The starting design is a 79-residue minibinder modelled against a YhbY family RNA-binding protein from Lactobacillaceae.

Target: MNFKTKQRKFLMSKAQTMKPIMQIGKMGLTETALEQLVQLIDKRELIKISLLQNTEVTGDEITEILRDFDPAIKVVQVIGSKVILYKKAPKESNRKISVELDSLR

Starting design: NEEDEKIKEEIIEELKEIAKDFPELYEELVELIKESDVRLVIRVGILLLRGSKIAGDDKEMIEHYIRLAILILRRRNAQ

Backbone model:
Amino acid sequence: MNFKTKQRKFLMSKAQTMKPIMQIGKMGLTETALEQLVQLIDKRELIKISLLQNTEVTGDEITEILRDFDPAIKVVQVIGSKVILYKKAPKESNRKISVELDSLR
Amino acid sequence: NEEDEKIKEEIIEELKEIAKDFPELYEELVELIKESDVRLVIRVGILLLRGSKIAGDDKEMIEHYIRLAILILRRRNAQ
Repeated sequence: MNFKTKQRKFLMSKAQTMKPIMQIGKMGLTETALEQLVQLIDKRELIKISLLQNTEVTGDEITEILRDFDPAIKVVQVIGSKVILYKKAPKESNRKISVELDSLR
Repeated sequence: NEEDEKIKEEIIEELKEIAKDFPELYEELVELIKESDVRLVIRVGILLLRGSKIAGDDKEMIEHYIRLAILILRRRNAQ
């Protein structure tokens, strides 16, 4: 299910001041990049990644790859060269943003 | 069903040219495709067709897309 309006607004406001934690270059989402992305999002729940100017891969293509790779990863927004991603942490001790998000009906 | 299997066989044939320089990866890809849901196979096929167009003659980049397809199929089959 997609985010409700209040939930999307909350995630976007949290992401607004975030710096990209990861950059995607010419080769796009490599195996190594996917492994790194999963480790980061499993702990942080909300991350921003950027597409470098030399990549031919679009944010929509990144979205499609991630959805096929891990359906629990949700795309909050694609804005220019930035992609904002959310995943509820599988480990309860890492659930911080998801706790507040789930309280927003 | 019979239509799903026909679609998979068509995709397998299309991928033969893309993966011609990587016969071992092609064999693995075929095995994974046969065991996968047809909708996922179609999406992986599209990924490989687009990747092949971007890569052109760049074998390293073609290999990257093939390995990415294998990774996706393996992950989804293992659930």

The binder sits on its third and fourth helices. Its leucines and isoleucines meet target I65 and F69, while its arginines pair with the surrounding acids, target E64, D68 and D70. At the other end of the site, binder M61 and H64 rest against the target loop around M27. All structures and outcomes here are computational predictions, not measurements from an assay.

## Design 1: L68Q

Binder L68, in helix 4, packs against target I65. With glutamine there, the predicted outcome is a loss of affinity. No reliable pose emerges, plausibly because a polar amide is a poor partner for isoleucine.

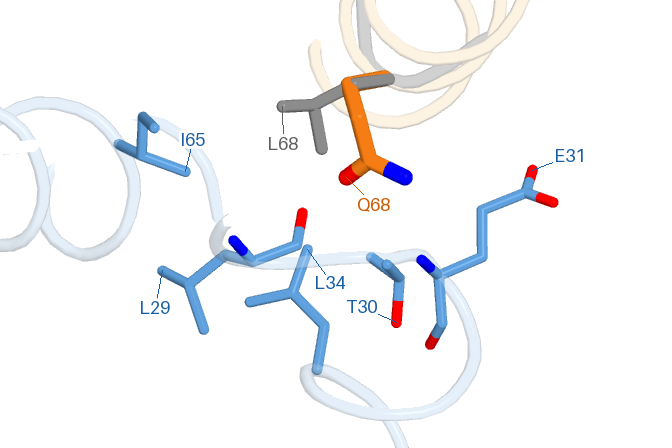
L68Q laid onto the earlier pose near target L29, L34 and I65, with the old side chain gray, the new one orange and target residues blue. These views use one predicted model apiece and draw its polar contacts as dashes; the discussion ignores those that don't recur across predictions.

## Design 2: R76H

Binder R76, in helix 4, hydrogen-bonds to the backbone of target D68 and lies against D68 and P71. For predicted binding, histidine is detrimental. The placement becomes uncertain; the shorter side chain probably cannot reach that backbone.

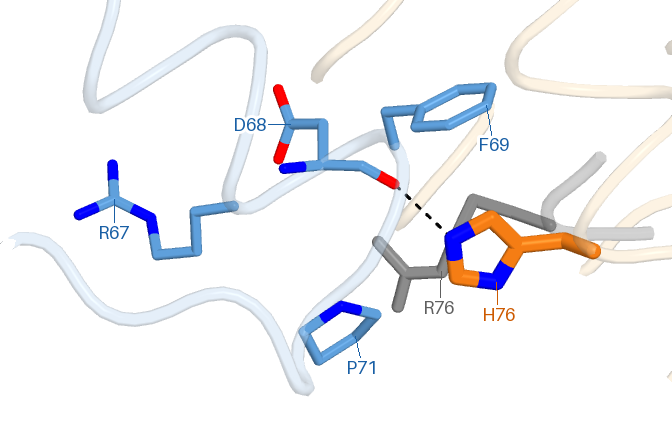
R76H beside target D68, F69 and P71.

## Design 3: L68M

Methionine now replaces the binder leucine that meets target I65. Its computed effect on binding is unfavorable, and the pose is unresolved. Since glutamine also loses, leucine's branched shape may matter as well as its hydrophobicity.

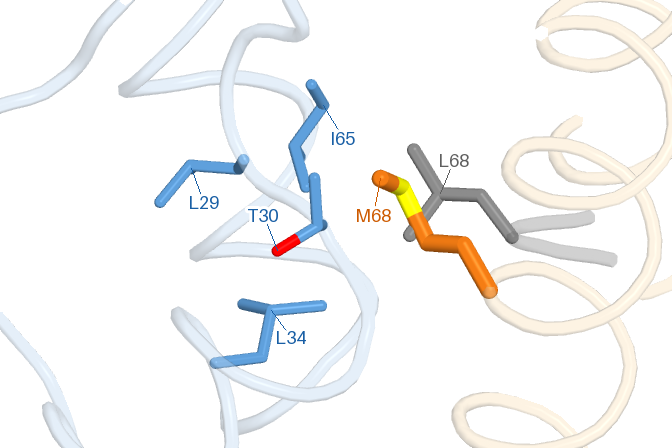
L68M near target L29, L34 and I65.

## Design 4: L40S

Binder L40, in helix 3, rests against target D68. Honestly, the serine mutant looks like a step backward in the prediction. It finds no convincing pose, perhaps because serine offers too little surface to cover the contact.

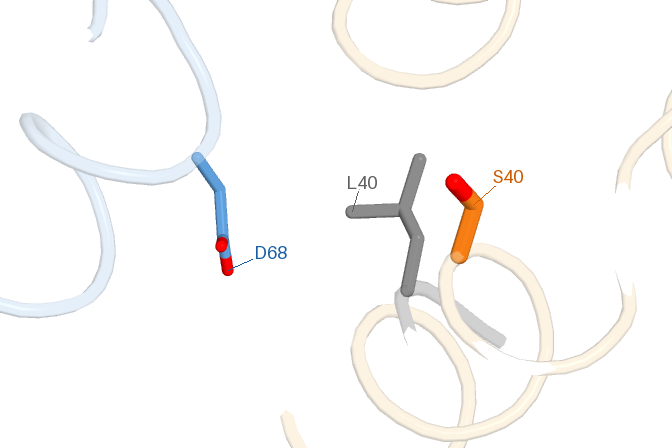
L40S beside target D68.

## Design 5: I54K

Binder I54, in helix 3, leans on target E56. Lysine appears strongly beneficial to predicted binding, and this design becomes the current lead. K54 hydrogen-bonds to the backbone of target E56 and forms a salt bridge with target E61, although binder M61 loses touch with target K26. The likely reason is that a long, positive side chain complements an acidic patch that isoleucine could only rest against.

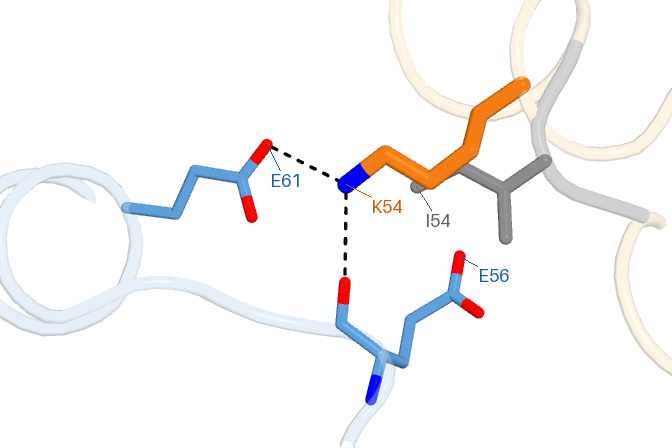
I54K with target E56 and E61.

## Design 6: H64N

Binder H64, in helix 4, hydrogen-bonds to the backbone of target M27 and contacts M27 and T30. With asparagine, the predicted outcome is essentially no change in affinity, so the current lead stays. N64 keeps only the T30 contact, while binder E60 settles against target M27, which may offset the loss.

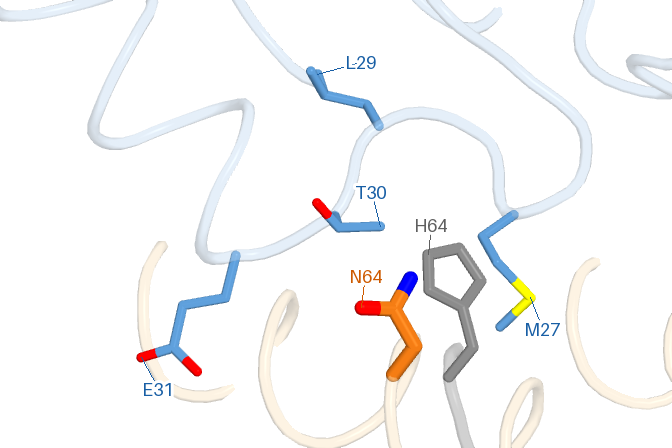
H64N beside target M27, L29 and T30.

## Design 7: E60W, H64M, Y65K, R76W

In binder helix 4, E60 grazes target M27 and Y65 grazes target V57, while H64 and R76 bond to the target backbone at M27 and D68. For predicted binding, replacing them together is severely detrimental. No dependable pose remains. Losing those hydrogen bonds could contribute, but no single replacement can be blamed.

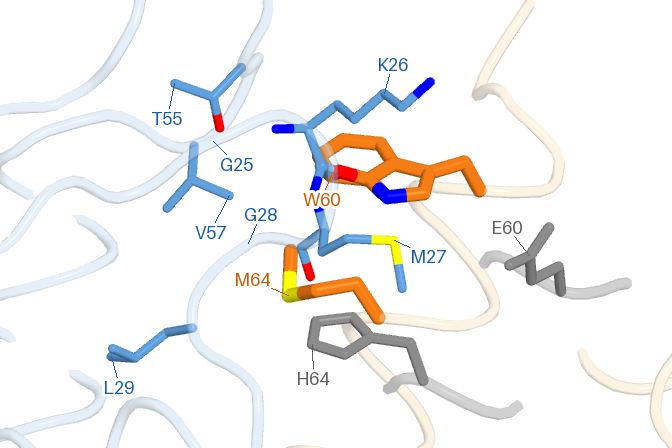
H64M and E60W near target K26, M27, L29 and V57.

## Design 8: L40Q

Glutamine replaces binder L40 at its contact with target D68. The computed effect on binding is highly unfavorable. Q40 only brushes D68, and binder R76 stops packing against it too. Taken with serine, this suggests the position needs nonpolar bulk, even though its partner is an acid.

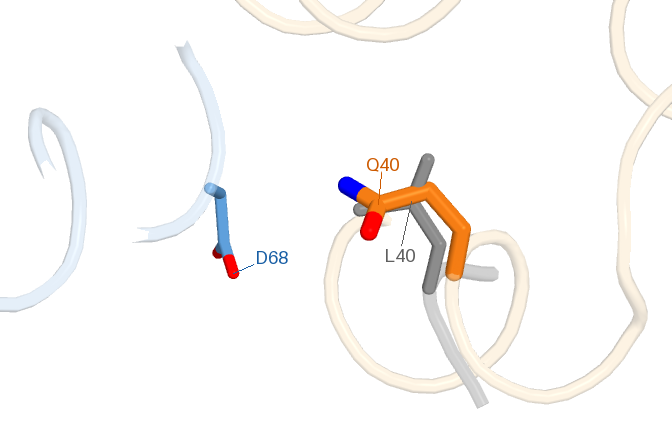
L40Q next to target D68.

## Design 9: R43V, L68I, L71Q, I72F

Binder R43, in helix 3, forms a salt bridge with target D68 near target R67. In helix 4, L68 meets target I65, L71 meets target E31, L34 and F69, and I72 meets target D68 and F69. Honestly, this mutant looks like a big step backward in the prediction. Its pose is undetermined, possibly because it removes a charge pair while reshaping the hydrophobic center.

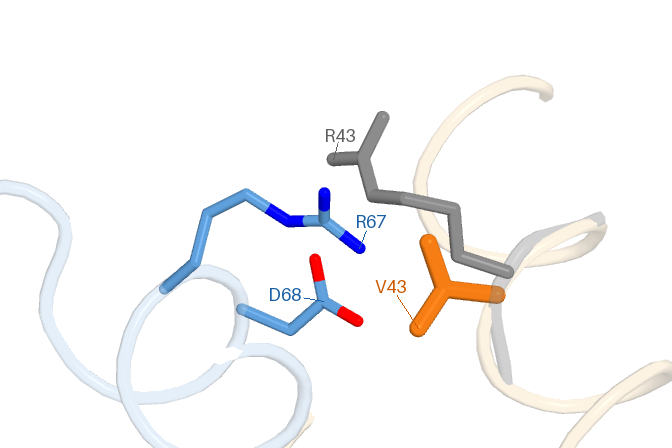
R43V laid onto the earlier pose beside target R67 and D68.

## Design 10: R43T, R50H, H64S, L68W

Binder R43 and R50, both in helix 3, pair with target D68 and E64; binder H64 holds the target's M27 loop, and L68 touches target I65. The combination appears very detrimental to predicted binding, with no trustworthy placement. Lost salt bridges and crowding by tryptophan are both plausible causes, and this design cannot separate them.

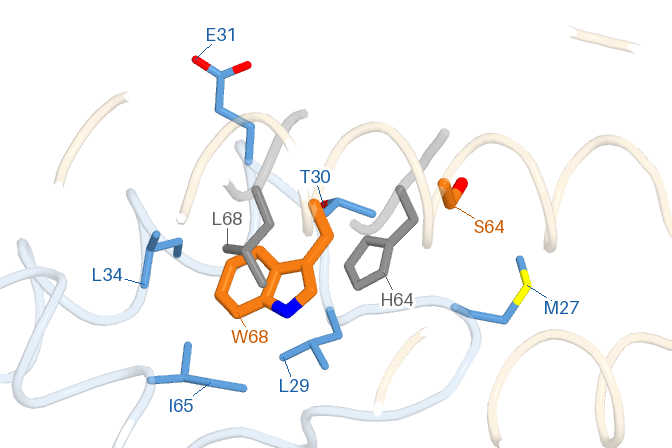
L68W and H64S near target M27, L29, L34 and I65.

## Design 11: R43N, L71Q, R75K, R76M

Binder R75, in helix 4, bonds to the backbone of target F69 and pairs with target D70, close to target K87. It is replaced along with R43 and R76, which grip target D68, and L71, which covers target L34 and F69. The predicted outcome is a large loss of affinity. The binder has no settled pose, perhaps because polar anchors and hydrophobic packing are disturbed together.

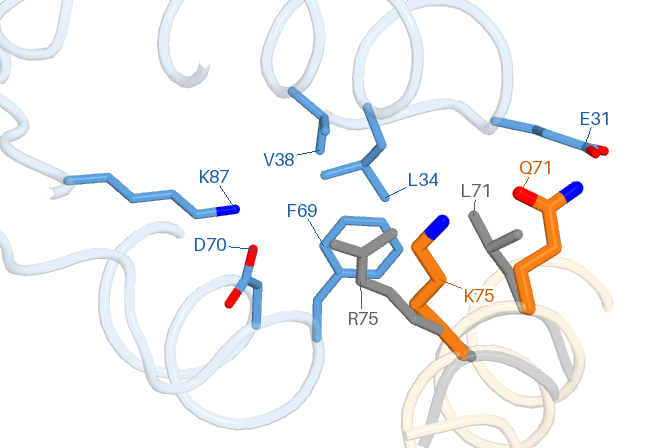
R75K and L71Q laid onto the earlier pose near target L34, F69 and D70.

## Design 12: R50H, E60S, Y65S, R75M

Binder R50 and R75 form salt bridges with target E64 and D70, whereas E60 and Y65 only skim target M27 and V57. For predicted binding, this set is strongly detrimental, and the arrangement is left uncertain. The missing charges are natural suspects, but neither serine can be cleared.

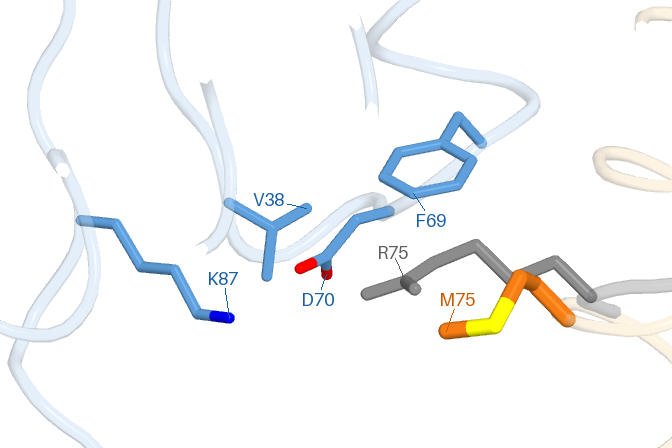
R75M near target V38, F69, D70 and K87.

## Design 13: R43K

Lysine replaces binder R43, which packs and pairs with target D68. The computed effect on binding is sharply unfavorable. Yet K43 keeps both interactions; elsewhere, binder L40 leaves target D68 and binder R75 picks up target V38. These shifts hardly explain so large a drop, though arginine's broad guanidinium group may position the helix better.

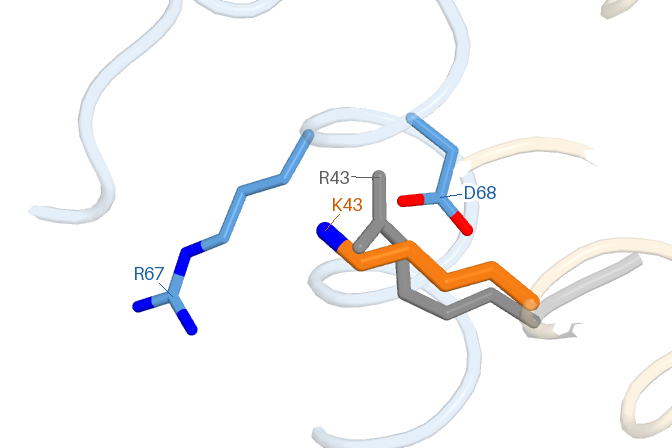
R43K with target R67 and D68.

## Design 14: Y65N

Binder Y65 makes only a glancing contact with target V57. Honestly, the asparagine mutant looks like a major step backward in the prediction. N65 has no persistent target contact, and binder R76 stops packing on target D68. That accounts for little of the loss; tyrosine may support the binder's own fold, and asparagine is a poor helix former.

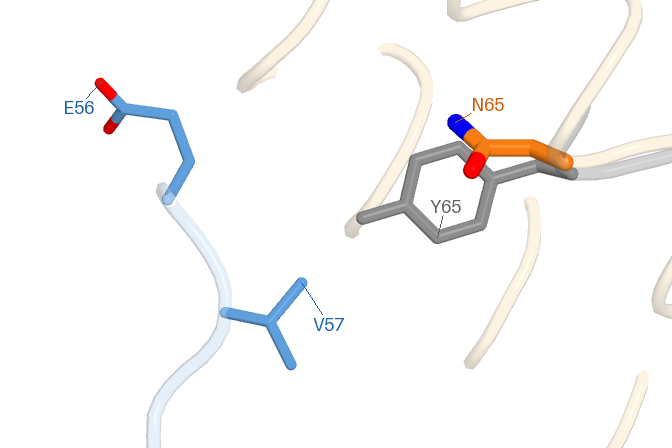
Y65N near target E56 and V57.

## Design 15: L40F, E60K, Y65I, R75D

Binder L40 rests on target D68, E60 and Y65 lightly touch target M27 and V57, and R75 engages target F69 and D70. Together, the replacements appear highly detrimental to predicted binding. No credible pose is found. An aspartate facing target D70 could be repulsive, though its effect is not isolated.

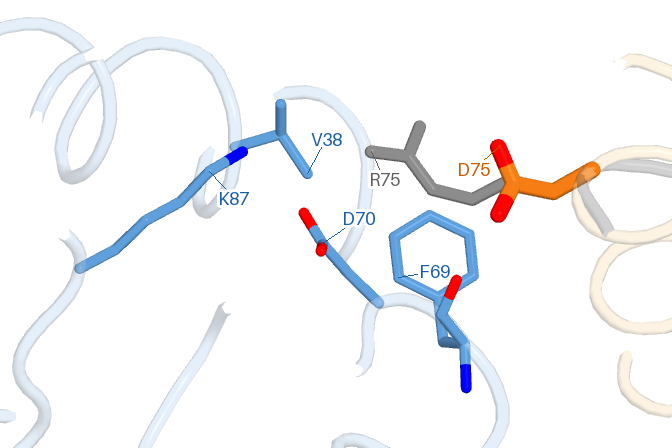
R75D laid onto the earlier pose near target F69, D70 and K87.

## Design 16: L40I, H64N, A69G, L71M

Binder L40 meets target D68, H64 meets target M27 and T30, and L71 meets target E31, L34 and F69; A69, in helix 4, has no lasting target contact. The predicted outcome is a gain of affinity, making this the current lead.

I40 keeps its contact, and G69 still makes none. N64 bonds to the backbone of target M27 and L29 while touching T30, and M71 extends its packing to target E35. Binder E60 now packs on target M27, and L68 shifts from target I65 to L29. Binder R75 loses its backbone hydrogen bond, and R76 its packing on target D68. A closer fit around the M27 loop may outweigh those losses, but H64N alone was neutral, and no replacement can claim the credit.

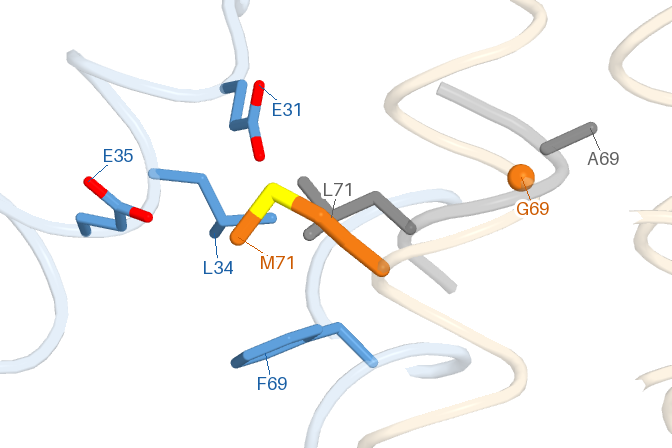
L71M and A69G with target E31, L34, E35 and F69.

## What the target wants

The best design overall is design 16, carrying I54K plus L40I, H64N, A69G and L71M. It has a confidently modelled interface and is predicted to bind far better than the start.

Final design: NEEDEKIKEEIIEELKEIAKDFPELYEELVELIKESDVRIVIRVGILLLRGSKKAGDDKEMIENYIRLGIMILRRRNAQ

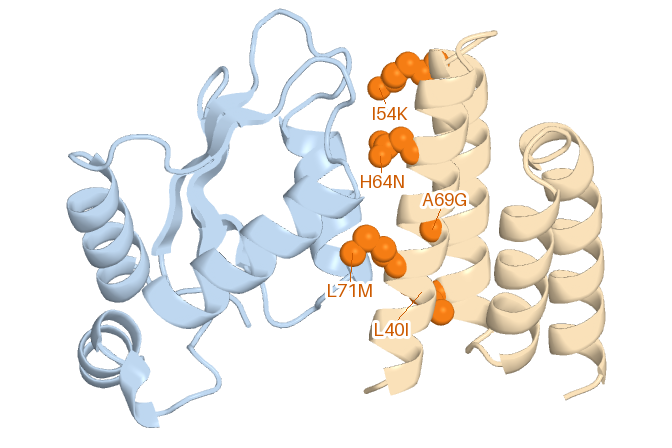
The final complex, with the target pale blue, the binder pale orange and side chains differing from the start as orange spheres.

The predictions favor a hydrophobic center bordered by long, positive side chains. On the binder, that means lysine at 54 for target E56 and E61, the clearest single gain, and arginine at 43 and 76 for target D68. Binder R50 and R75 pair with target E64 and D70, though neither was changed alone.

In the center, the favored arrangement keeps binder L47 on target I65, leucine at 68, and leucine or methionine at 71 alongside I72, over target L34 and F69. Position 40 suits leucine or isoleucine, and 64 accepts histidine or asparagine, either able to bond to the target's loop backbone.

The predictions argue against polar residues at 40, glutamine or methionine at 68, and histidine at 76. They also caution against assuming that lysine can stand in for R43, or that Y65 is expendable because it makes so little contact with the target.